The target is a DUF3830 family protein, or possibly one domain of it.

Target sequence: MVLKPKIIFVFERGGKFEAELLPELAPYTVARILELLPIEAVLYHTRWCGREIYFPVKTERKIPRENQTIQTNTGDVAYWREWEKGEPSETIAVYYGAEIVRDHRGFLPVNVFARVPQSQWKVIEDVGLRVWQHGVERVWVRLEEAS

Starting minibinder sequence: MSKKERIEYRVNFFEKVFRALADKQIKKGKDEEEVNKVLEELKNVFIELSKNKSLDEALEIMKKLLKIFDKYLEGELNYEEVLKELDKIKN

Backbone model:
């Protein structure tokens, strides 16, 4: 049995999904996120790009651009920050549909650092739609317990 | 999950994370032999300190080791300073 490093997302109004970490592709992002675990945060739905849920984080050390994309897909777990500013806003986002990540200034590259397996994508959609329809809720992220 | 399986999981997790960081810096010119030696020291400390701990406690140990390793990789600590920091973690 090959054990892969994973984190689990648990939601206040129910549901959970795992995300497999991608240390070979985004080593600094993975390391800095591990340093934040366990996370408790308020989960928001984006108002601009359709199928994205996100929560703010604050890392102790700077995350460089790693494994970046502007085209995310269902199950992608990504880190974003203000890349050009000294005191950045930082978020972790989870996608439940294909998106072009952008704002009024142009494309917003994100670091993809984990992925949710396809069998659990429906959970992301259910959470995303209810946060969009019913407002914010809490999320907890922790290291996965091996069974 | 058996104690052996738990230890194997933790070692595999450690290896994937720390090796990925190391490999990135080795490609940038960091001395591979020394980096590998540092990695072995960190791995041995992780195994020793976490073997009878919960997953949450093992993660806290890993966080301390990540901080030390990052400082080494960035040139803030030399090899001997890493060993000193590891002694502090052992108490």

All structures here are computer models, and every effect on binding is predicted from the modelled interface rather than measured.

## Mutant 1: positions 13, 25 and 71

The binder receives valine in place of Phe13, leucine in place of Gln25 and aspartate in place of Lys71, a combination predicted to be neutral. In the binder's first helix, Phe13 covers the target's Pro5, Leu21, Leu34 and Leu143, whereas valine reaches only Pro5. Leu25 gives up a hydrogen bond to target Tyr28, while Asp71, in the third helix, adds a salt bridge to target Arg61. Gains may offset losses, and the starting design remains the parent.

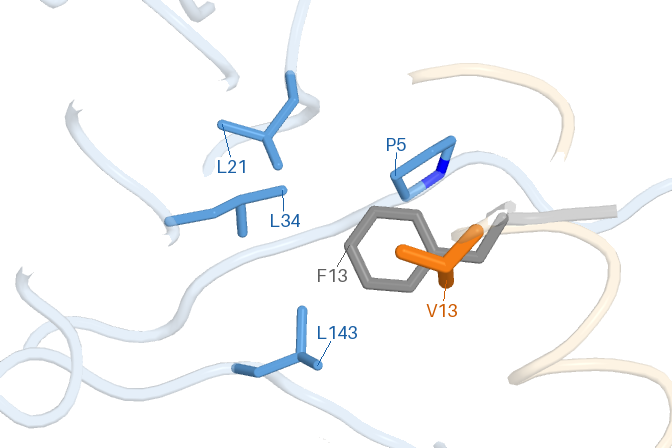
Valine in place of Phe13 near target Pro5, Leu21, Leu34 and Leu143, with the old side chain gray, the new one orange and target residues blue. Here and below, any dashes link polar atoms that lie close in one sampled model; the text goes by what most predictions agree on, which may be fewer bonds.

## Mutant 2: position 63

Methionine in place of Lys63 is strongly disfavored by the calculation. The lysine, in the third helix, lies against target Glu35 and hydrogen-bonds to the backbone of Leu37. Methionine touches Glu35 and Leu34 but has no amino group to donate that bond, and binder Leu59 also loses contact with Leu37. The polar anchor appears to be worth more than added hydrophobic contact, and Lys63 stays.

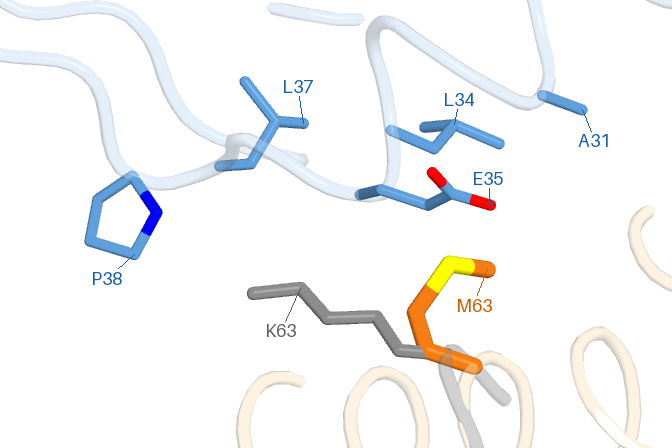
Methionine in place of Lys63, with target Leu34, Glu35 and Leu37.

## Mutant 3: position 74

With leucine in place of Glu74, the prediction is essentially unchanged. The glutamate, late in the third helix, only grazes target Tyr28, and leucine is similarly marginal against Arg61. Binder Ala20 loses contact with target Pro27 at no evident cost. Position 74 seems peripheral, and the parent is kept.

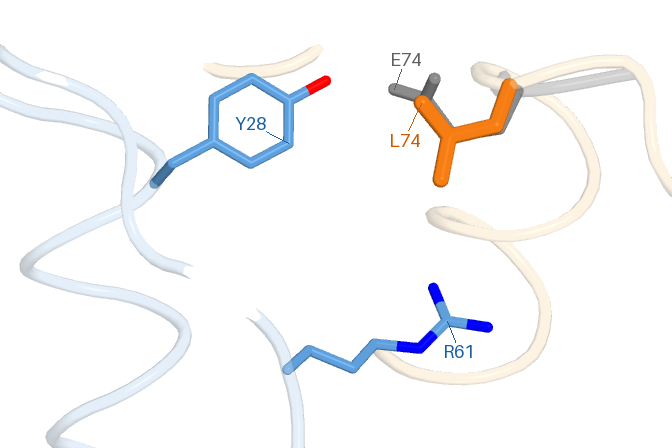
Leucine in place of Glu74, with target Tyr28 and Arg61.

## Mutant 4: position 17

Alanine in place of Val17 comes out far behind in the prediction. Valine projects from the first helix onto target Leu34, while alanine hardly reaches Leu34 or Pro23. Removing two methyl groups probably leaves a hydrophobic space underfilled. Val17 is retained.

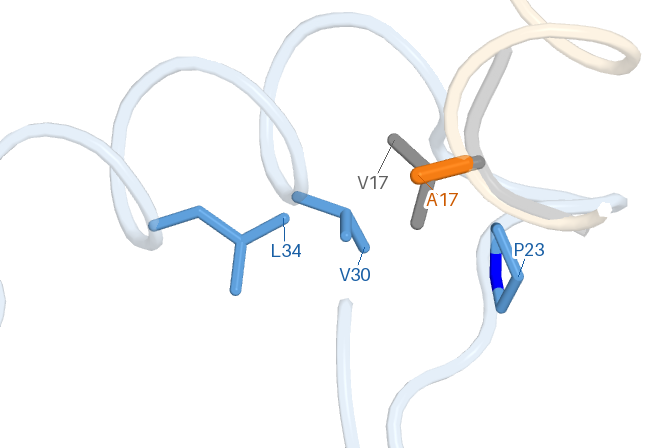
Alanine in place of Val17, with target Pro23, Val30 and Leu34.

## Mutant 5: position 16

Valine in place of Lys16 is predicted to be neutral. In the first helix, the lysine rests on target Pro5 and forms a salt bridge with Glu24. Valine contacts Pro23 instead, and binder Phe13 slips off target Leu21. The ion pair may be worth little because water competes for both charges. The parent is unchanged.

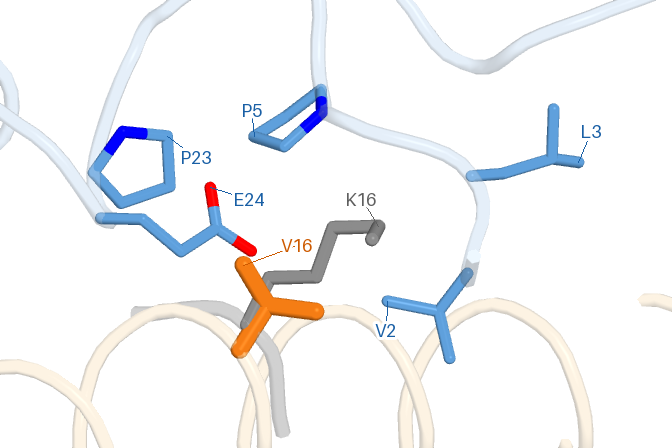
Valine in place of Lys16, with target Pro5, Pro23 and Glu24.

## Mutant 6: position 9

Methionine in place of Tyr9 is predicted to be beneficial. The tyrosine, early in the first helix, contacts target Leu3 and Ala146 and hydrogen-bonds to the backbone of Glu144. Methionine loses that bond but lies along Leu3, Lys4, Pro5 and Glu145, spanning the target's two terminal segments.

Binder Arg6 also gains a salt bridge to target Glu145, while Met1, Lys16 and Leu59 lose contact with target Ala146, Pro5 and Leu37, respectively. The flexible side chain may settle more readily between the termini in this parent, though the surrounding shifts could also contribute. This mutant becomes the parent.

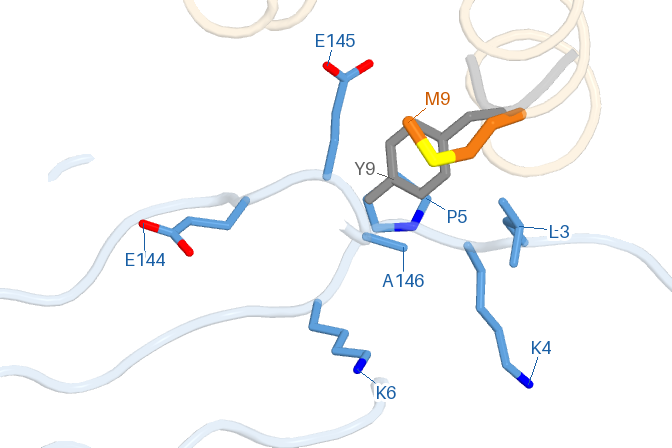
Methionine in place of Tyr9, with target Leu3, Lys4, Pro5, Glu144, Glu145 and Ala146.

## Mutant 7: positions 13, 20 and 55

Tyrosine in place of Phe13, tryptophan in place of Ala20 and arginine in place of Leu55 are together predicted to be strongly deleterious. Tyr13 keeps target Pro5 and Leu143 but loses Leu21 and Leu34. Trp20 lies over target Pro23 and Glu24 and no longer touches Pro27. In the third helix, Arg55 gives up leucine's contacts with target Leu143 and Glu144 and brings positive charge near Arg142.

Binder Met9 also leaves target Lys4 and Pro5. Added polarity, bulk or repulsion could each be responsible, and none of the substitutions is kept.

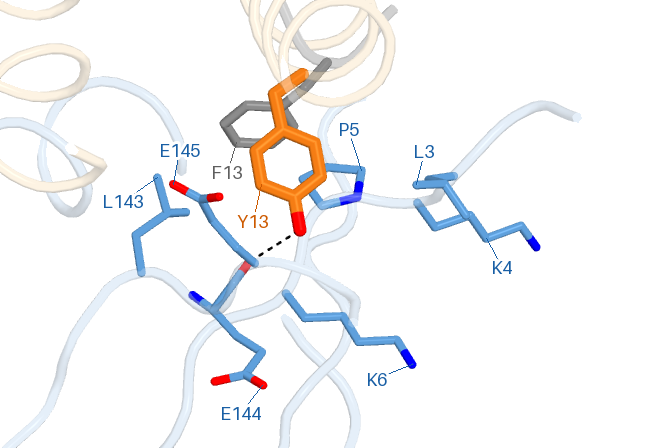
Tyrosine in place of Phe13, with target Pro5, Leu143 and neighboring residues.

## Mutant 8: position 59

The calculation strongly disfavors isoleucine in place of Leu59. Both isomers contact target Leu143 from the third helix, so the local contacts do not explain the result. Farther away, binder Met9 loses target Lys4, Pro5 and Glu145, and new contacts made by binder Arg10, Glu74 and Glu76 evidently do not compensate. Branching next to the backbone may alter how the binder seats. Leu59 stays.

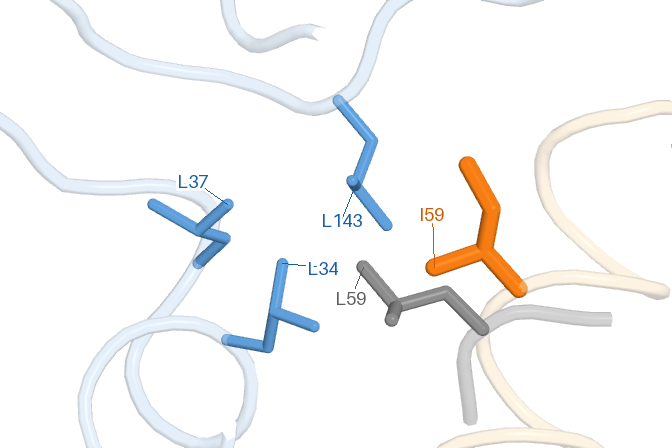
Isoleucine in place of Leu59, with target Leu34, Leu37 and Leu143.

## Mutant 9: positions 9, 16 and 24

A mutant with leucine in place of Met9, isoleucine in place of Lys16 and leucine in place of Lys24 comes out behind in the prediction. Leu9 retains only target Leu3. Ile16 touches target Pro5 and Pro23 but cannot pair with Glu24. Leu24, late in the first helix, keeps target Tyr28 while losing Pro27 and the salt bridge to Glu66. Since valine at position 16 is tolerated, the thinner packing at 9 and 24 is a plausible cause, though it is not isolated. The parent is retained.

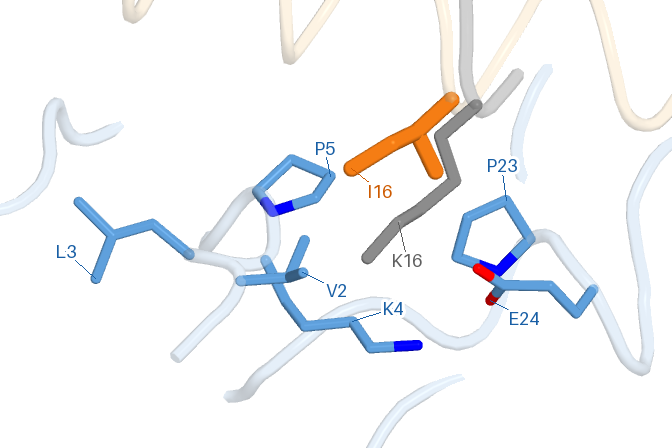
Isoleucine in place of Lys16, with target Lys4, Pro5, Pro23 and Glu24.

## Mutant 10: positions 6, 21 and 70

Lysine in place of Arg6, methionine in place of Leu21 and serine in place of Asp70 are jointly favored by the calculation. Lys6 loses the salt bridge to target Glu145. Met21, in the first helix, preserves leucine's contacts with target Pro27, Tyr28 and Ala31, and its backbone now hydrogen-bonds to Tyr28.

In the third helix, Asp70 pairs with target Arg32 and Arg61 but also sits near the like-charged Glu35. Serine hydrogen-bonds to Arg32 and still touches Arg61, without that repulsion. Binder Leu66 gains contact with target Glu35 and binder Glu76 pairs with Arg61, although Val17 leaves target Leu34. Relieved repulsion and a better fit at Tyr28 may both help, but no single substitution can be credited. All three are carried forward in the new parent.

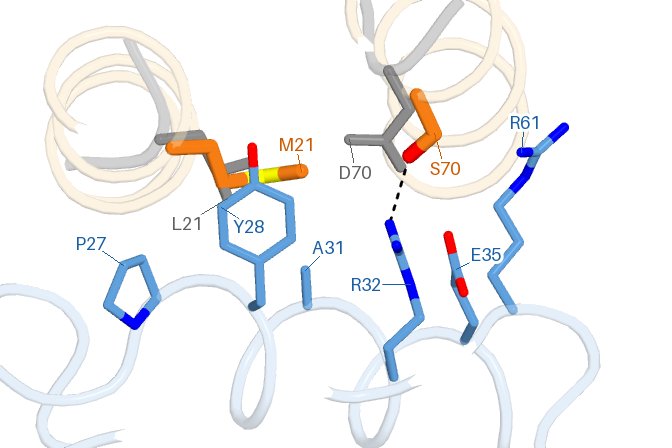
Methionine in place of Leu21 and serine in place of Asp70, with target Pro27, Tyr28, Ala31, Arg32, Glu35 and Arg61.

## Mutant 11: position 74

Valine in place of Glu74 makes no appreciable difference to the prediction. In this parent the glutamate forms a salt bridge with target Arg61, which valine scarcely touches. As with leucine earlier, the charge appears dispensable, here perhaps because binder Glu76 also pairs with Arg61. The parent stands.

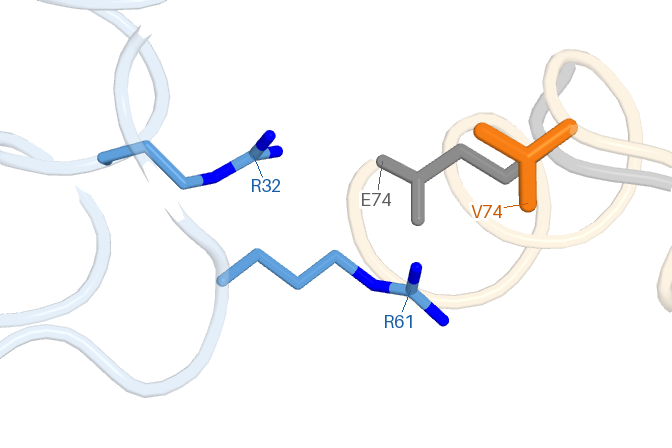
Valine in place of Glu74, with target Arg32 and Arg61.

## Mutant 12: position 59

Histidine in place of Leu59 comes out level with the parent in the prediction. Leucine contacts target Leu34 and Leu143. Histidine keeps Leu143, reaches Leu37 and hydrogen-bonds to the backbone of Leu34, which may repay the cost of placing a polar ring there. Unlike isoleucine, leucine and histidine are both unbranched at the beta carbon, so shape may matter more than hydrophobicity. Leu59 is kept.

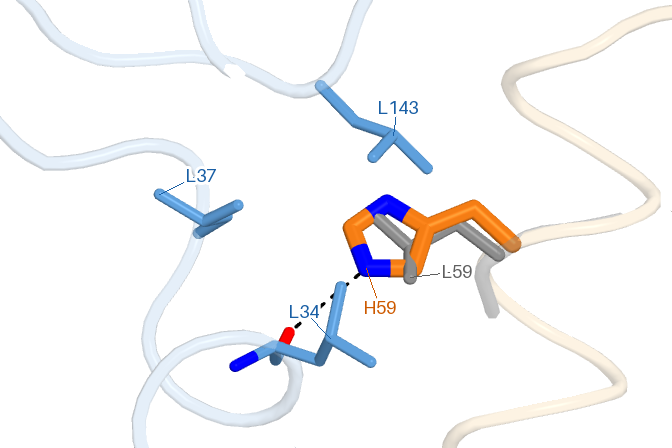
Histidine in place of Leu59, with target Leu34, Leu37 and Leu143.

## Mutant 13: position 24

Glutamate in place of Lys24 is predicted to be neutral. The salt bridge with target Glu66 becomes a like-charge approach, and binder Met9 loses target Lys4 and Pro5, yet glutamate still lies against Pro27 and Tyr28. That packing, partly lost with leucine, may count for more than the sign of the charge. The substitution is not adopted.

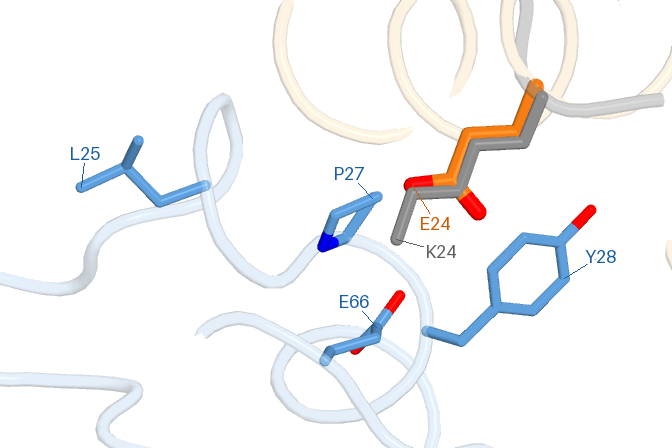
Glutamate in place of Lys24, with target Pro27, Tyr28 and Glu66.

## Mutant 14: position 9

Tyrosine in place of Met9, restoring the starting residue, is neither favored nor disfavored by the calculation. The ring now matches methionine's contacts with target Leu3, Lys4, Pro5 and Glu145 and hydrogen-bonds to the backbone of Lys4. Methionine's earlier advantage thus seems to depend on context, and covering this patch may matter more than which residue does it. Met9 remains.

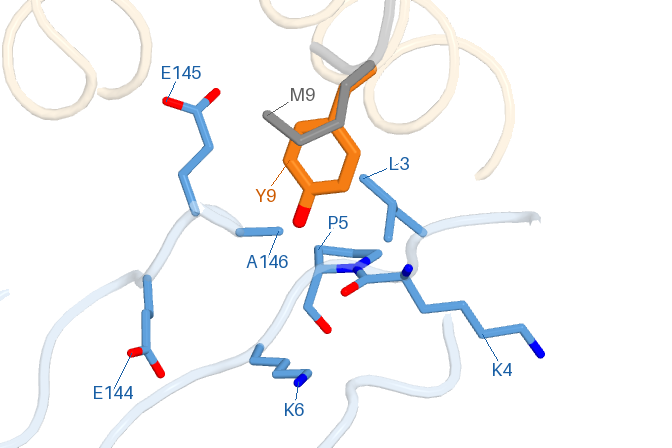
Tyrosine in place of Met9, with target Leu3, Lys4, Pro5 and Glu145.

## Mutant 15: position 16

With threonine in place of Lys16, the predicted effect is neutral. Threonine keeps contact with target Pro23 and Glu24 without the salt bridge, and binder Met1 leaves target Leu3. The ion pair again appears expendable, and the parent is unchanged.

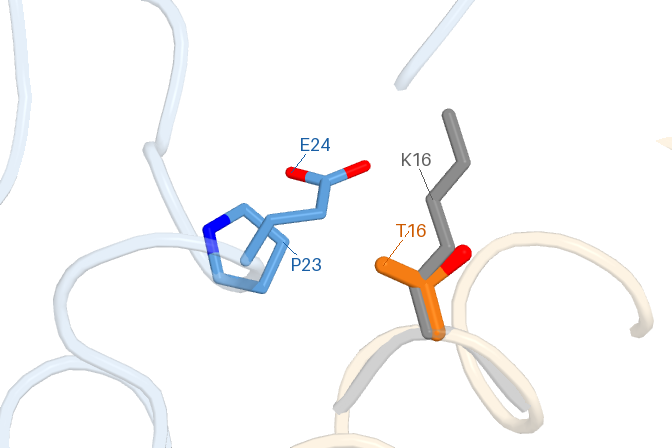
Threonine in place of Lys16, with target Pro23 and Glu24.

## Mutant 16: positions 9, 20 and 66

Combining tyrosine in place of Met9, glycine in place of Ala20 and isoleucine in place of Leu66 leaves the prediction about even. Tyr9 behaves as in mutant 14, and Gly20 nearly loses touch with target Pro27. In the third helix, Ile66 keeps target Ala31 and Glu35 and adds Leu34, while binder Phe13 gains target Val30. Small packing changes may cancel, and none of the substitutions is carried forward.

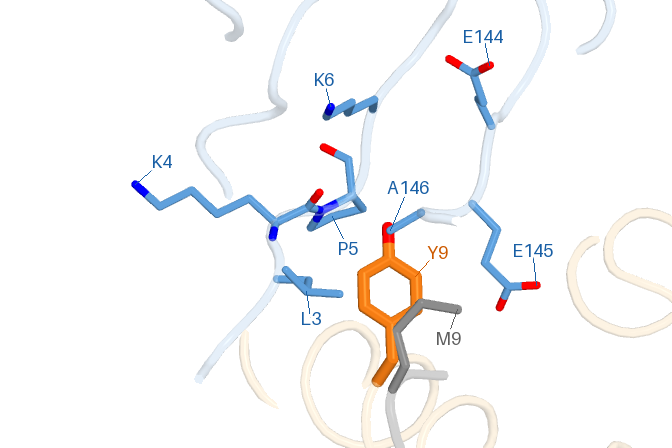
Tyrosine in place of Met9, with target Leu3, Lys4, Pro5, Glu145 and their neighbors.

## Mutant 17: position 1

Leucine in place of Met1 is neutral in the calculation. Either residue touches target Leu3 from the binder's N-terminal loop, where likely flexibility would make side-chain shape unimportant. Met1 stays.

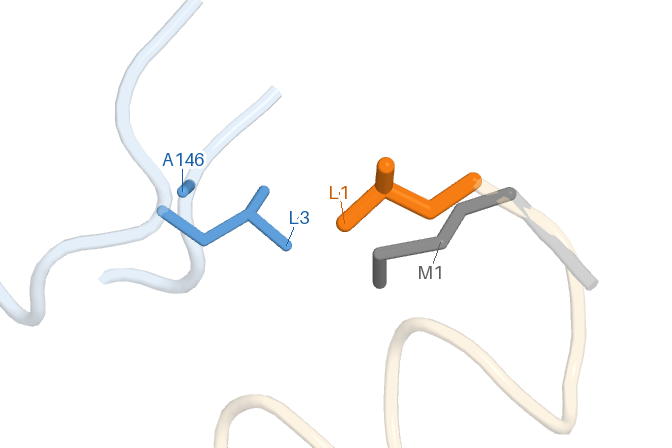
Leucine in place of Met1, with target Leu3 and Ala146.

## Mutant 18: position 16

Serine in place of Lys16 keeps pace with the parent in the prediction. It touches target Pro23 but not Glu24, and binder Met1 again leaves target Leu3. As with valine and threonine, neither length nor charge seems necessary here. The parent is kept.

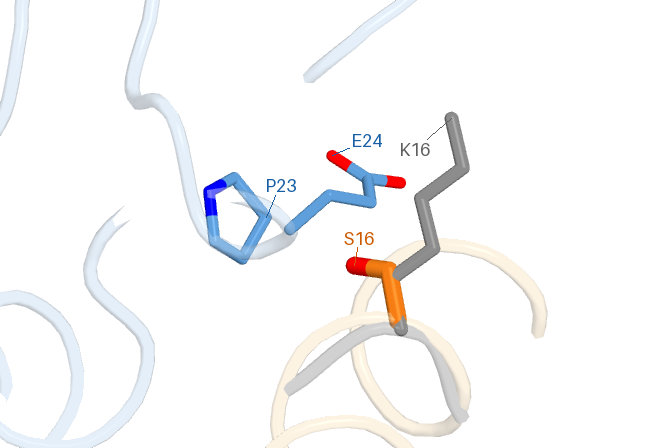
Serine in place of Lys16, with target Pro23 and Glu24.

## Mutant 19: position 20

Arginine in place of Ala20 is predicted to be neutral. It preserves alanine's contact with target Pro27 and extends to Glu24 without forming a salt bridge. The site seems to have room for a long, flexible chain, but the added contact brings no evident gain. Ala20 is retained.

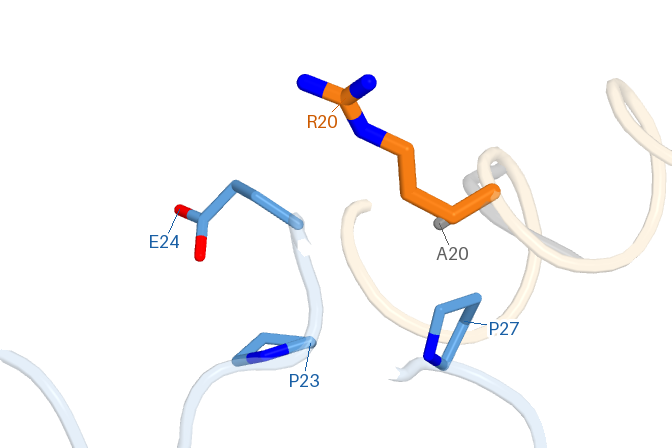
Arginine in place of Ala20, with target Pro23, Glu24 and Pro27.

## Final design and target preferences

The best design is mutant 10, which carries Lys6, Met9, Met21 and Ser70. It comes out ahead of the starting design in the prediction, and its interface is modelled with confidence.

Final sequence: MSKKEKIEMRVNFFEKVFRAMADKQIKKGKDEEEVNKVLEELKNVFIELSKNKSLDEALEIMKKLLKIFSKYLEGELNYEEVLKELDKIKN

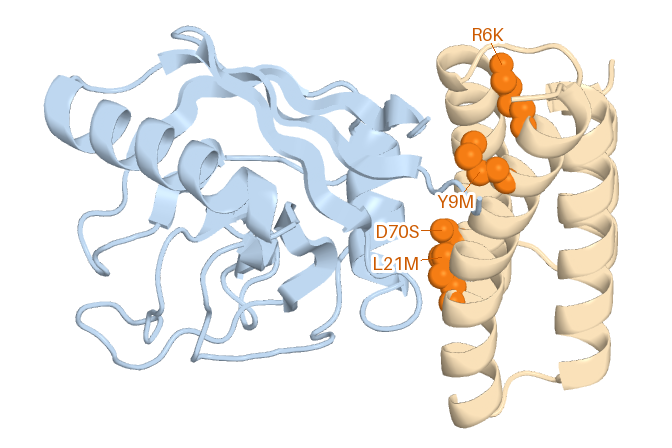
The final complex, with the target pale blue, the binder pale orange and side chains that differ from the start as orange spheres.

The predictions favor a largely hydrophobic face, formed by the binder's first and third helices, with a few well-placed polar groups. The clearest preferences are valine over alanine at 17, finally lying against target Pro23 and Ala31, a lysine at 63 that hydrogen-bonds to the target's Leu37 backbone, and leucine or histidine at 59 beside target Leu34 and Leu143. Position 9 suits methionine or, in the later parent, tyrosine, spanning target Leu3, Lys4, Pro5 and Glu145.

Evidence for the remaining sites comes from combined substitutions. Binder Phe13 and Leu55 cover the target's strand residues, Met21 and Leu66 lie along its helical stretch around Ala31, and an uncharged Ser70 suits the mixed charges of target Arg32, Glu35 and Arg61. Positions 1, 16, 20, 24 and 74 tolerate the single substitutions tried, and their salt bridges, where present, add little predicted binding.

The calculation argues against shrinking Val17, removing the hydrogen-bond donor at 63 or placing isoleucine at 59. It also disfavors the combination of Tyr13, Trp20 and Arg55, and that of Leu9, Ile16 and Leu24.